The target is an MmcQ/YjbR family DNA-binding protein from Thomasclavelia.

Target sequence: MQQCIDGNPYRTRILDYVAERYQSYPQFPWKSAPEHGTLKTAKGKWYGVIMHIPYRSLGIDVDGMTDVCNLKNRPEFIQELIDYKCFYPAYHMNKTYWFTILLDQKLSWKQLQELIDESYRLVSAGK

Starting minibinder: SILFEFLAEFLEEFIRNGVDDMEELYENIMSILEDYPRALEWIRRNHPDTYRLIMRAIREYEESQ

Predicted structure:
């Protein structure tokens, strides 16, 4: 009994977390992809992007779709983070300052939360 | 193309509202165009206002160098 795909709970948890922690309410600006949302700091700068994309867009040879989240970090940390399991080169964003997280719950919520907080902090500091 | 339609919408939103840093903006645009080399011509034909916005962002950074 297993429901690993139906309603990815990390998507919901991220949106609830940032709304409560940062009063960051996602915007969904794309008519062709209404499930894709931007996460913005109080100054309106993007610190995250949540998308629903094919696994194959990440180079994973699996049919179907998955939720992902793009976040910022420092380039040296991103180079060390990429493992092609939880962390992938950024999808649709600059690969130097952004990276993509597969939201399939292999990454713990605590680690994901820490990465969200770091992205928010870096972008709020003008980075 | 459904993909290129989304890329046009994504780039427009990013350019208008995503970041203030001209270099970061340029690097994101170039990363997408490198990954999808036919996207720019498709956007030029199908969304000429978006194409002009993209090209302006590219030129402004390149002229600032």
């Amino acid at each position: 009994m297993q429901q690993c795909i139906d309603g990815n709970p990390y998507r919901t948890r991220i949106l609830d977390y940032v709304a409560e922690r940062y009063q960051s309410y996602p915007q969904f600006p794309w008519k062709s992809a209404p499930e894709h949302g931007t996460l913005k700091t109080a100054k309106g700068k993007w610190y995250g992007v949540i998308m629903h994309i094919p696994y194959r867009s990440l180079g994973i040879d699996v049919d179907g779709m998955t939720d992902v989240c793009n976040l910022k970090n420092r380039p040296e940390f991103i180079q060390e983070l990429i493992d092609y399991k939880c962390f992938y080169p950024a999808y649709h964003m600059n690969k130097t300052y952004w990276f993509t997280i597969l939201l399939d719950q292999k990454l713990s919520w605590k680690q994901l939360q820490e990465l969200i907080d770091e992205s928010y902090r870096l972008v709020s500091a003008g980075k | 193309s459904i993909l290129f339609e989304f890329l046009a919408e994504f780039l427009e939103e990013f350019i208008r509202n995503g970041v203030d840093d001209m270099e970061e903006l340029y690097e994101n645009i170039m990363s997408i165009l490198e990954d999808y080399p036919r996207a720019l011509e498709w956007i030029r034909r199908n969304h000429p206002d978006t194409y002009r916005l993209i090209m302006r962002a590219i030129r402004e950074y390149e002229e600032s160098q």

All structures and outcomes here come from computational prediction, and none is an experimental measurement.

## Step 1: E13V

The starting design is our first template, the best design so far. Its E13, in helix 1, lies against target P29, W30 and W46 and forms a salt bridge with target K40. With valine there, predicted binding is about the same, so the edit is not kept. V13 still touches P29 and W30 but loses the other partners, which suggests the salt bridge is dispensable.

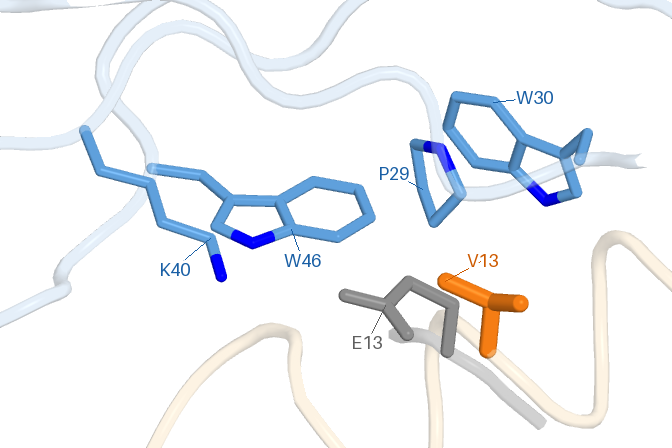
E13V beside target P29, W30, K40 and W46, with the old side chain gray, the new one orange and target residues blue. The close-ups each come from a single predicted structure, whose polar contacts are dashed; only those that persist from model to model count as bonds in the text.

## Step 2: N28Q

Binder N28, in helix 2, rests on target M93 and N94 and hydrogen-bonds to the N94 backbone. Predicted binding is stronger, and Q28 enters the template. Glutamine keeps those contacts and adds hydrogen bonds to target N94 and the H92 backbone, probably because its amide reaches further along this loop.

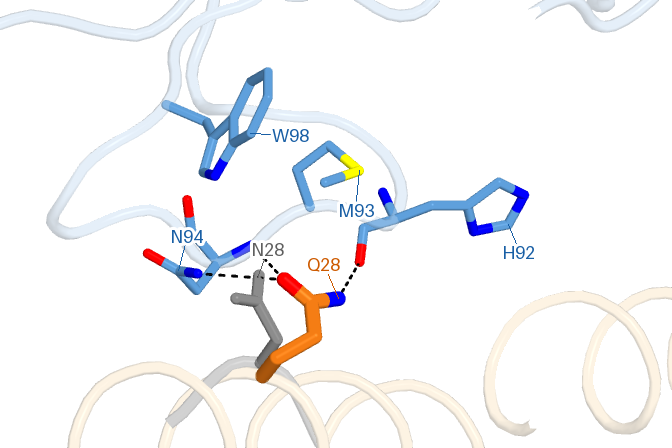
N28Q with target H92, M93, N94 and W98.

## Step 3: V19D+Q28W

Binder V19, in a loop, only grazes target K45, while Q28 bonds to the target's H92–N94 stretch. The pair makes predicted binding much weaker and is dropped. The model cannot place the binder reliably. A bulky indole may not fit where the amide did, but the new charge at 19 could also contribute.

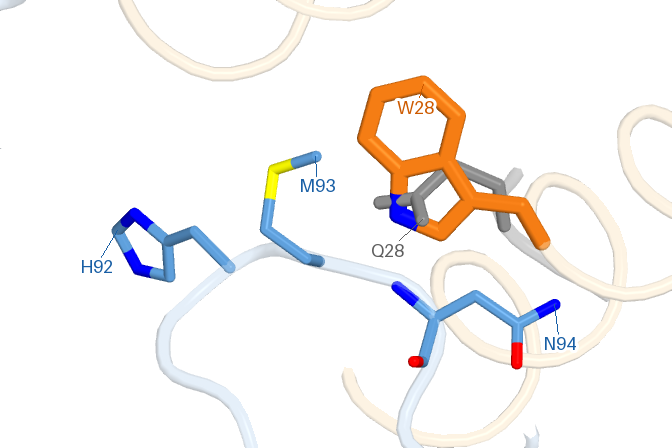
Q28W with target H92, M93 and N94.

## Step 4: F10L+Q28N

Binder F10 sits among target W30, W46, H92 and M93, and Q28 holds the H92–N94 stretch. Predicted binding is far weaker, with no dependable docked structure, so the template stays. N28 docked in the starting design, which points to F10L as the main cause. Leucine likely fills this largely aromatic site less well than a ring.

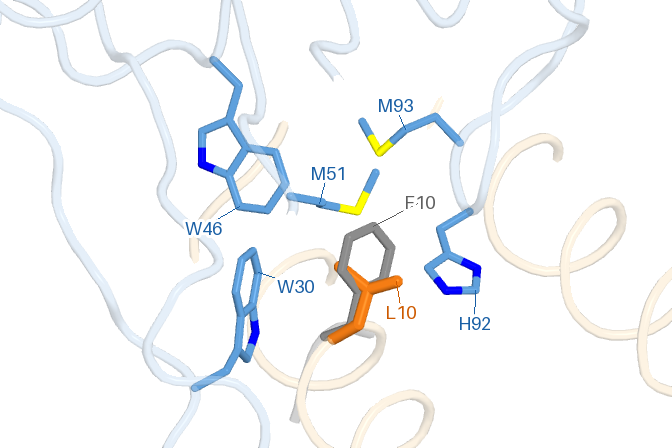
F10L with target W30, W46, M51, H92 and M93.

## Step 5: E13I+E27W

Binder E13 contacts target P29, W30, K40 and W46, and E27 hydrogen-bonds to target T96. The result is weaker predicted binding, and neither edit is kept. I13 loses only the salt bridge, while W27 merely brushes target N94. Valine was tolerated at 13, so tryptophan is the likelier problem, though it is not tested alone.

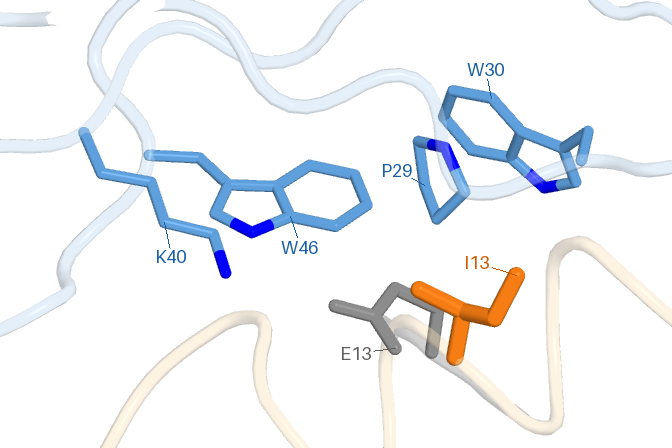
E13I with target P29, W30, K40 and W46.

## Step 6: E24S+Q28S

Binder E24 forms a salt bridge with target K72, hydrogen-bonds to N94 and W98, and leans on Y97. Binder Q28 also bonds to target N94. Predicted binding becomes much weaker, and the pair is discarded. No convincing complex forms, plausibly because shortening both side chains strips away much of helix 2's polar network.

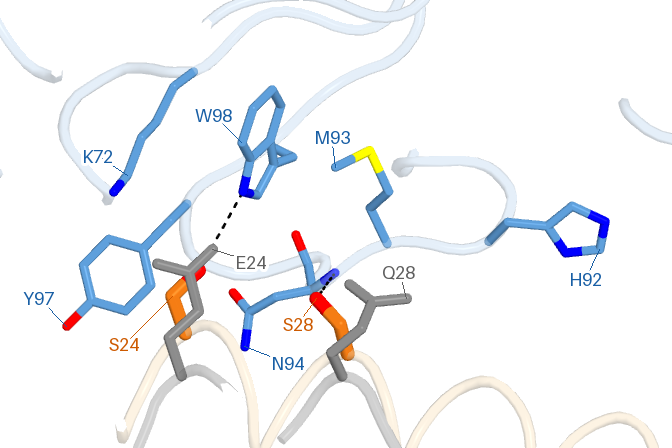
Q28S+E24S with target K72, H92, M93, N94, Y97 and W98.

## Step 7: E24S

Here only binder E24 changes, the partner of target K72, N94, Y97 and W98. Predicted binding is weaker, so glutamate stays. Short, uncharged S24 makes no lasting contact, and binder E27 and Q28 also lose hydrogen bonds. The drop is smaller than in step 6, implying that Q28S added to that loss.

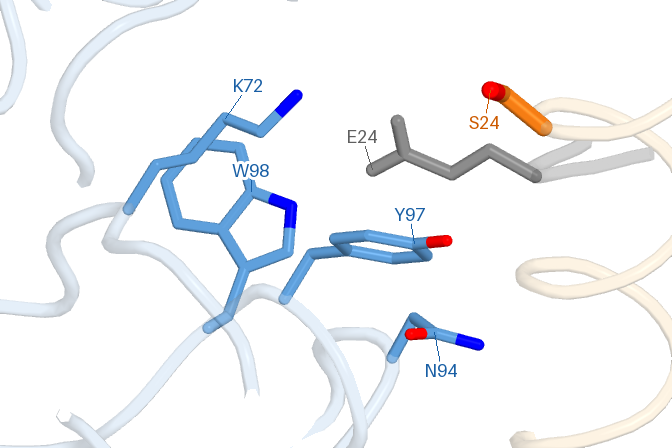
E24S with target K72, N94, Y97 and W98.

## Step 8: E27L

Binder E27 hydrogen-bonds to target T96. Leucine leaves predicted binding essentially unchanged and is not adopted. L27 lies against target T96 and Y97, so nonpolar contact appears to make up for the lost bond.

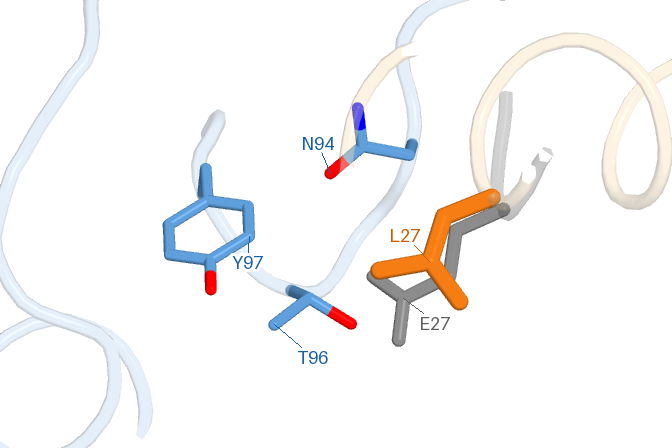
E27L with target N94, T96 and Y97.

## Step 9: E24P

This edit replaces binder E24, which links target K72, N94, Y97 and W98. Far weaker predicted binding rules it out. Like serine, P24 loses those contacts. Proline also lacks a backbone NH and may distort helix 2, which would explain the larger drop.

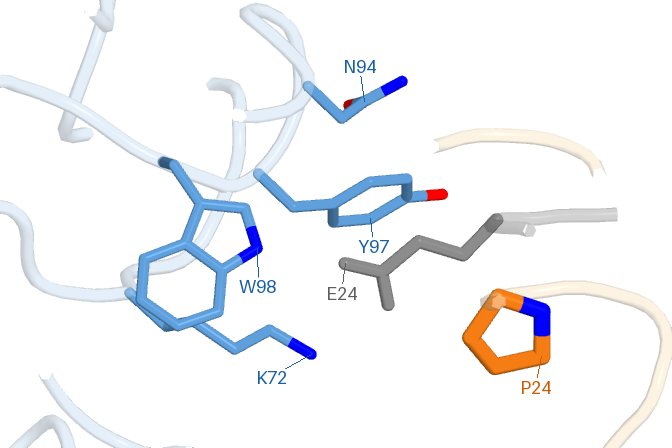
E24P with target K72, N94, Y97 and W98.

## Step 10: F6H

Binder F6, in helix 1, nestles against target W30, A33, H36 and H92. With histidine, predicted binding is weaker, and F6 remains. H6 gains a hydrogen bond to target S32 but loses both target histidines. The smaller, more polar ring seems to cover this patch less well.

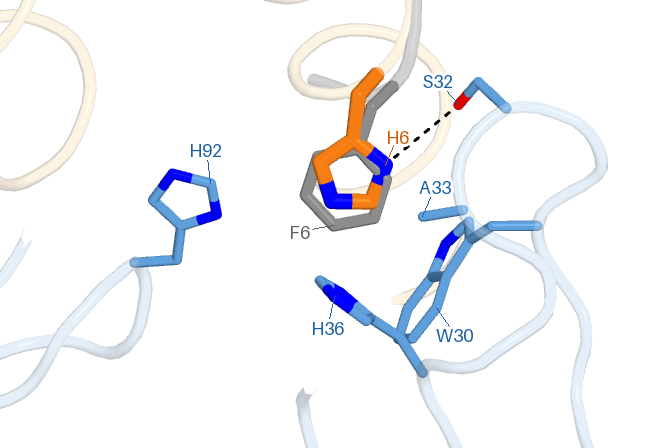
F6H with target W30, S32, A33, H36 and H92.

## Step 11: E24D

Binder E24 still engages target K72, N94, Y97 and W98. Aspartate gives stronger predicted binding and joins the template. D24 keeps all these partners and adds a hydrogen bond from its backbone to N94, while binder D20 and D21 now reach the target's C-terminus. The shorter acid probably draws this end of helix 2 closer without giving up the charge.

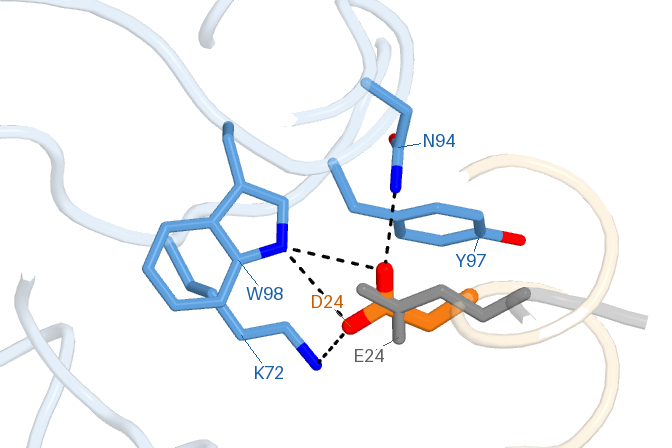
E24D with target K72, N94, Y97 and W98.

## Step 12: V19T+E27L

Binder V19 skims target K45, and E27 now rests on target N94. Predicted binding comes out stronger, and both edits carry forward. T19 lightly touches target K45 and K72, while L27 spreads across N94, T96 and Y97. E27L was neutral in step 8, so the gain could come from T19, from leucine suiting the D24 template, or from both.

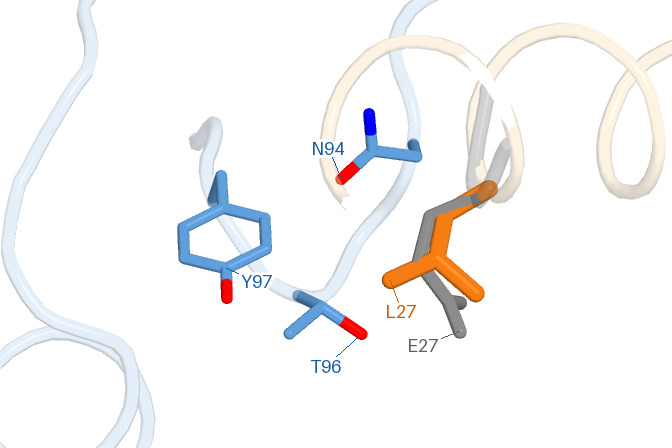
E27L with target N94, T96 and Y97.

## Step 13: E5K

Binder E5, in helix 1, has no stable contact with the target. Reversing its charge makes no real difference to predicted binding, and the template is unchanged. K5 does not engage the target either, which likely explains the indifference.

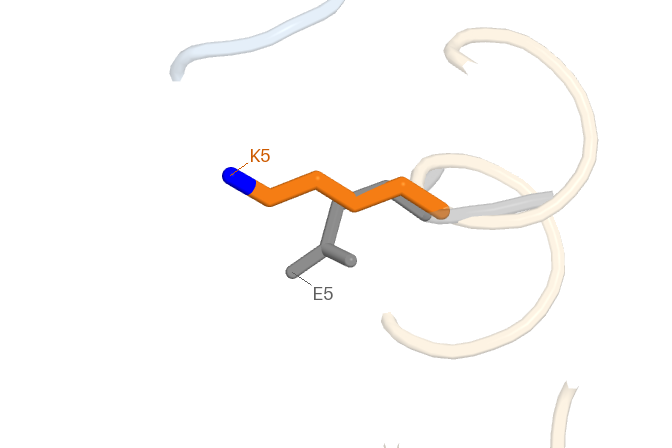
E5K, with no target residue near enough to draw.

## Step 14: E23Y

Binder E23, in helix 2, now lies against target Y97 and hydrogen-bonds to it. Predicted binding is much weaker with tyrosine, which is rejected. Y23 touches Y97 without the hydrogen bond, and neighboring D24 loses its Y97 contact and its backbone bond to target N94. The large ring may push this part of the helix out of position.

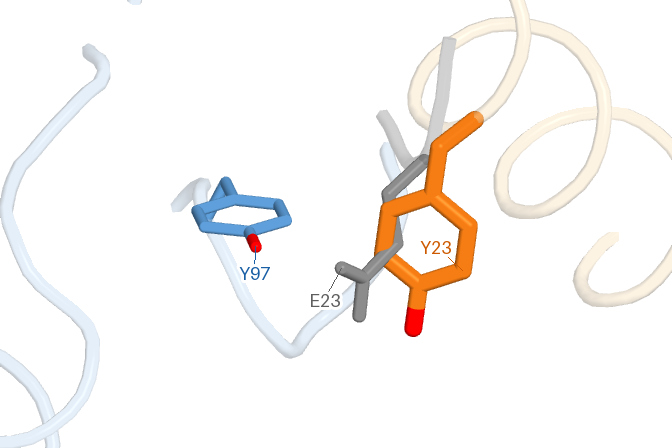
E23Y with target Y97.

## Step 15: D24E+L27E

Binder D24 bonds to target K72, N94 and W98, and L27 covers target N94, T96 and Y97. Restoring both glutamates makes predicted binding far weaker, so the template stands. E24 keeps the salt bridge but loses N94, E27 makes only glancing contact, and binder E23 lets go of target Y97. The longer acids apparently fit this surface less snugly, though their separate shares are unknown.

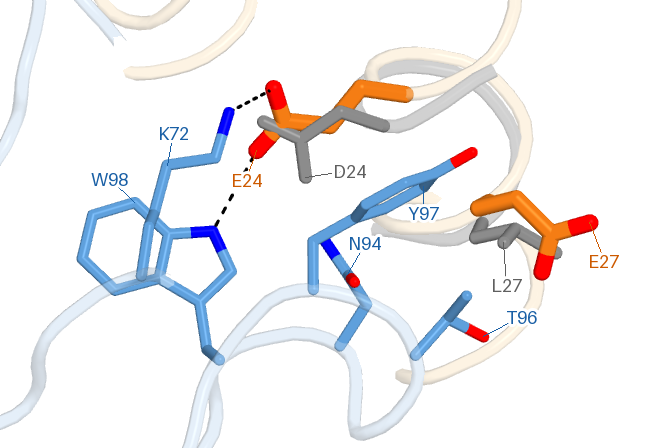
D24E+L27E with target K72, N94, T96, Y97 and W98.

## Step 16: Q28T+W42Y

Binder Q28 touches target M93 and bonds to N94 and the H92 backbone, while W42, in helix 3, makes no sustained target contact. Predicted binding is stronger, and the template takes both edits. T28 keeps M93 and the N94 bonds but gives up H92, which binder L7 and F10 now touch. Compact threonine may let helix 1 settle closer, although Y42, still off the interface, could help through the binder's fold.

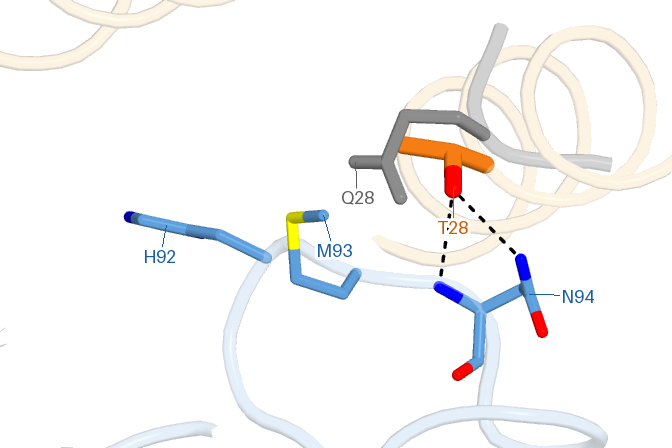
Q28T with target H92, M93 and N94.

## Step 17: F6Y+N17Y

Binder F6 contacts target W30, A33, H36 and H92, and N17 just skirts target G44, K45 and W46. Together the tyrosines give much weaker predicted binding and are left out. Y6 keeps its contacts and adds a hydrogen bond to target H36, and Y17 remains marginal. Binder D35 and Y36 lose target K95 and H92, respectively. Added bulk may shift the binder, but the contacts do not show which edit is responsible.

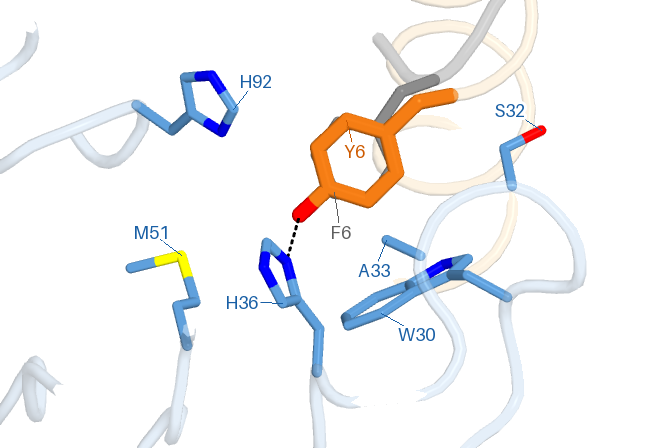
F6Y with target W30, S32, A33, H36, M51 and H92.

## Step 18: L27N+Y36Q

Binder L27 lies on target N94 and Y97, and Y36, in a loop, lies on target H92. Predicted binding is weaker, so both originals stay. N27 retains only N94, and Q36 leaves the interface. Each edit removes contact with a target ring, and either could account for the drop.

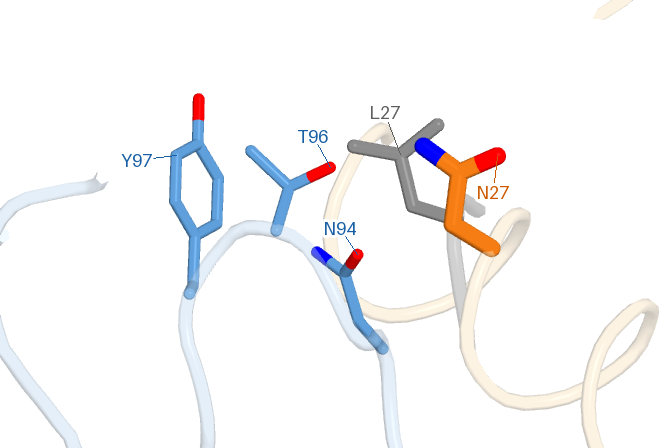
L27N with target N94, T96 and Y97.

## Step 19: E23S

Binder E23 touches target Y97 and hydrogen-bonds to it. Serine makes predicted binding weaker and is not kept. S23 preserves both interactions, so the contacts do not explain the loss.

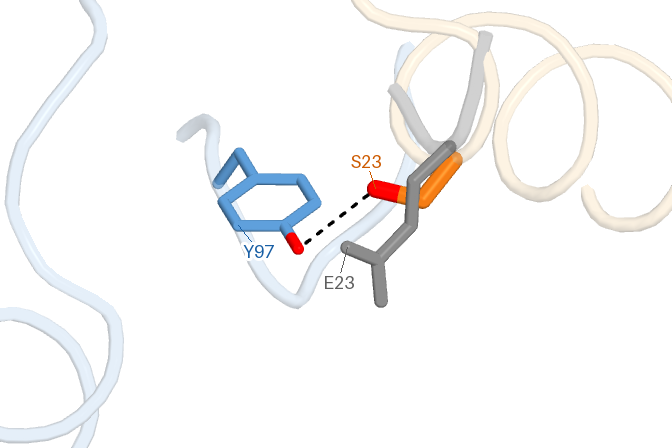
E23S with target Y97.

## What this target wants from a binder

The best design is the step 16 template, which differs from the start by V19T+E24D+E27L+N28T+W42Y. Its predicted binding is much stronger than the starting design's, and its interface is modelled with confidence.

Final sequence: SILFEFLAEFLEEFIRNGTDDMEDLYLTIMSILEDYPRALEYIRRNHPDTYRLIMRAIREYEESQ

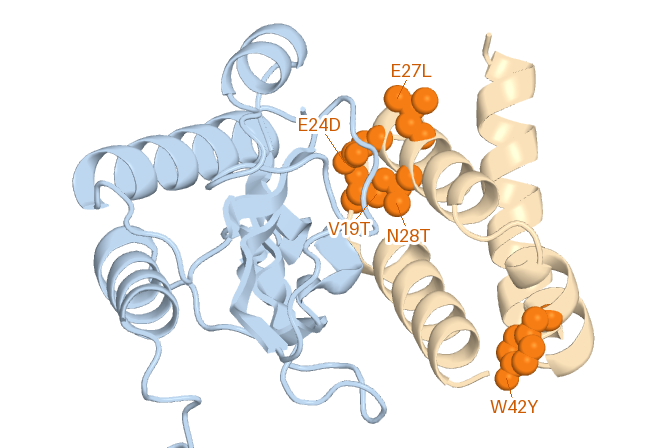
The final complex, with the target pale blue, the binder pale orange and side chains changed from the start as orange spheres.

On helix 1, the predictions favor phenylalanine at binder positions 6 and 10, against the patch around target W30, W46, H92 and M93. Binder F14 and the G18 backbone also meet target W46, but neither was varied. Position 13 tolerates valine, and position 5 accepts either charge.

On helix 2, they favor a short acid at 24, facing target K72, N94 and W98. Position 28 suits a polar residue that bonds to target N94, with threonine in the best design. Glutamate at 23 and leucine at 27 are the preferred partners for target Y97. Leucine, like T19, T28 and Y42, improved predicted binding only as part of a pair.

The predictions argue against histidine at binder position 6, leucine at 10, tyrosine or serine at 23, and serine or proline at 24. Large rings at 17, 27 and 28 are also suspect, though each was tried only alongside another edit.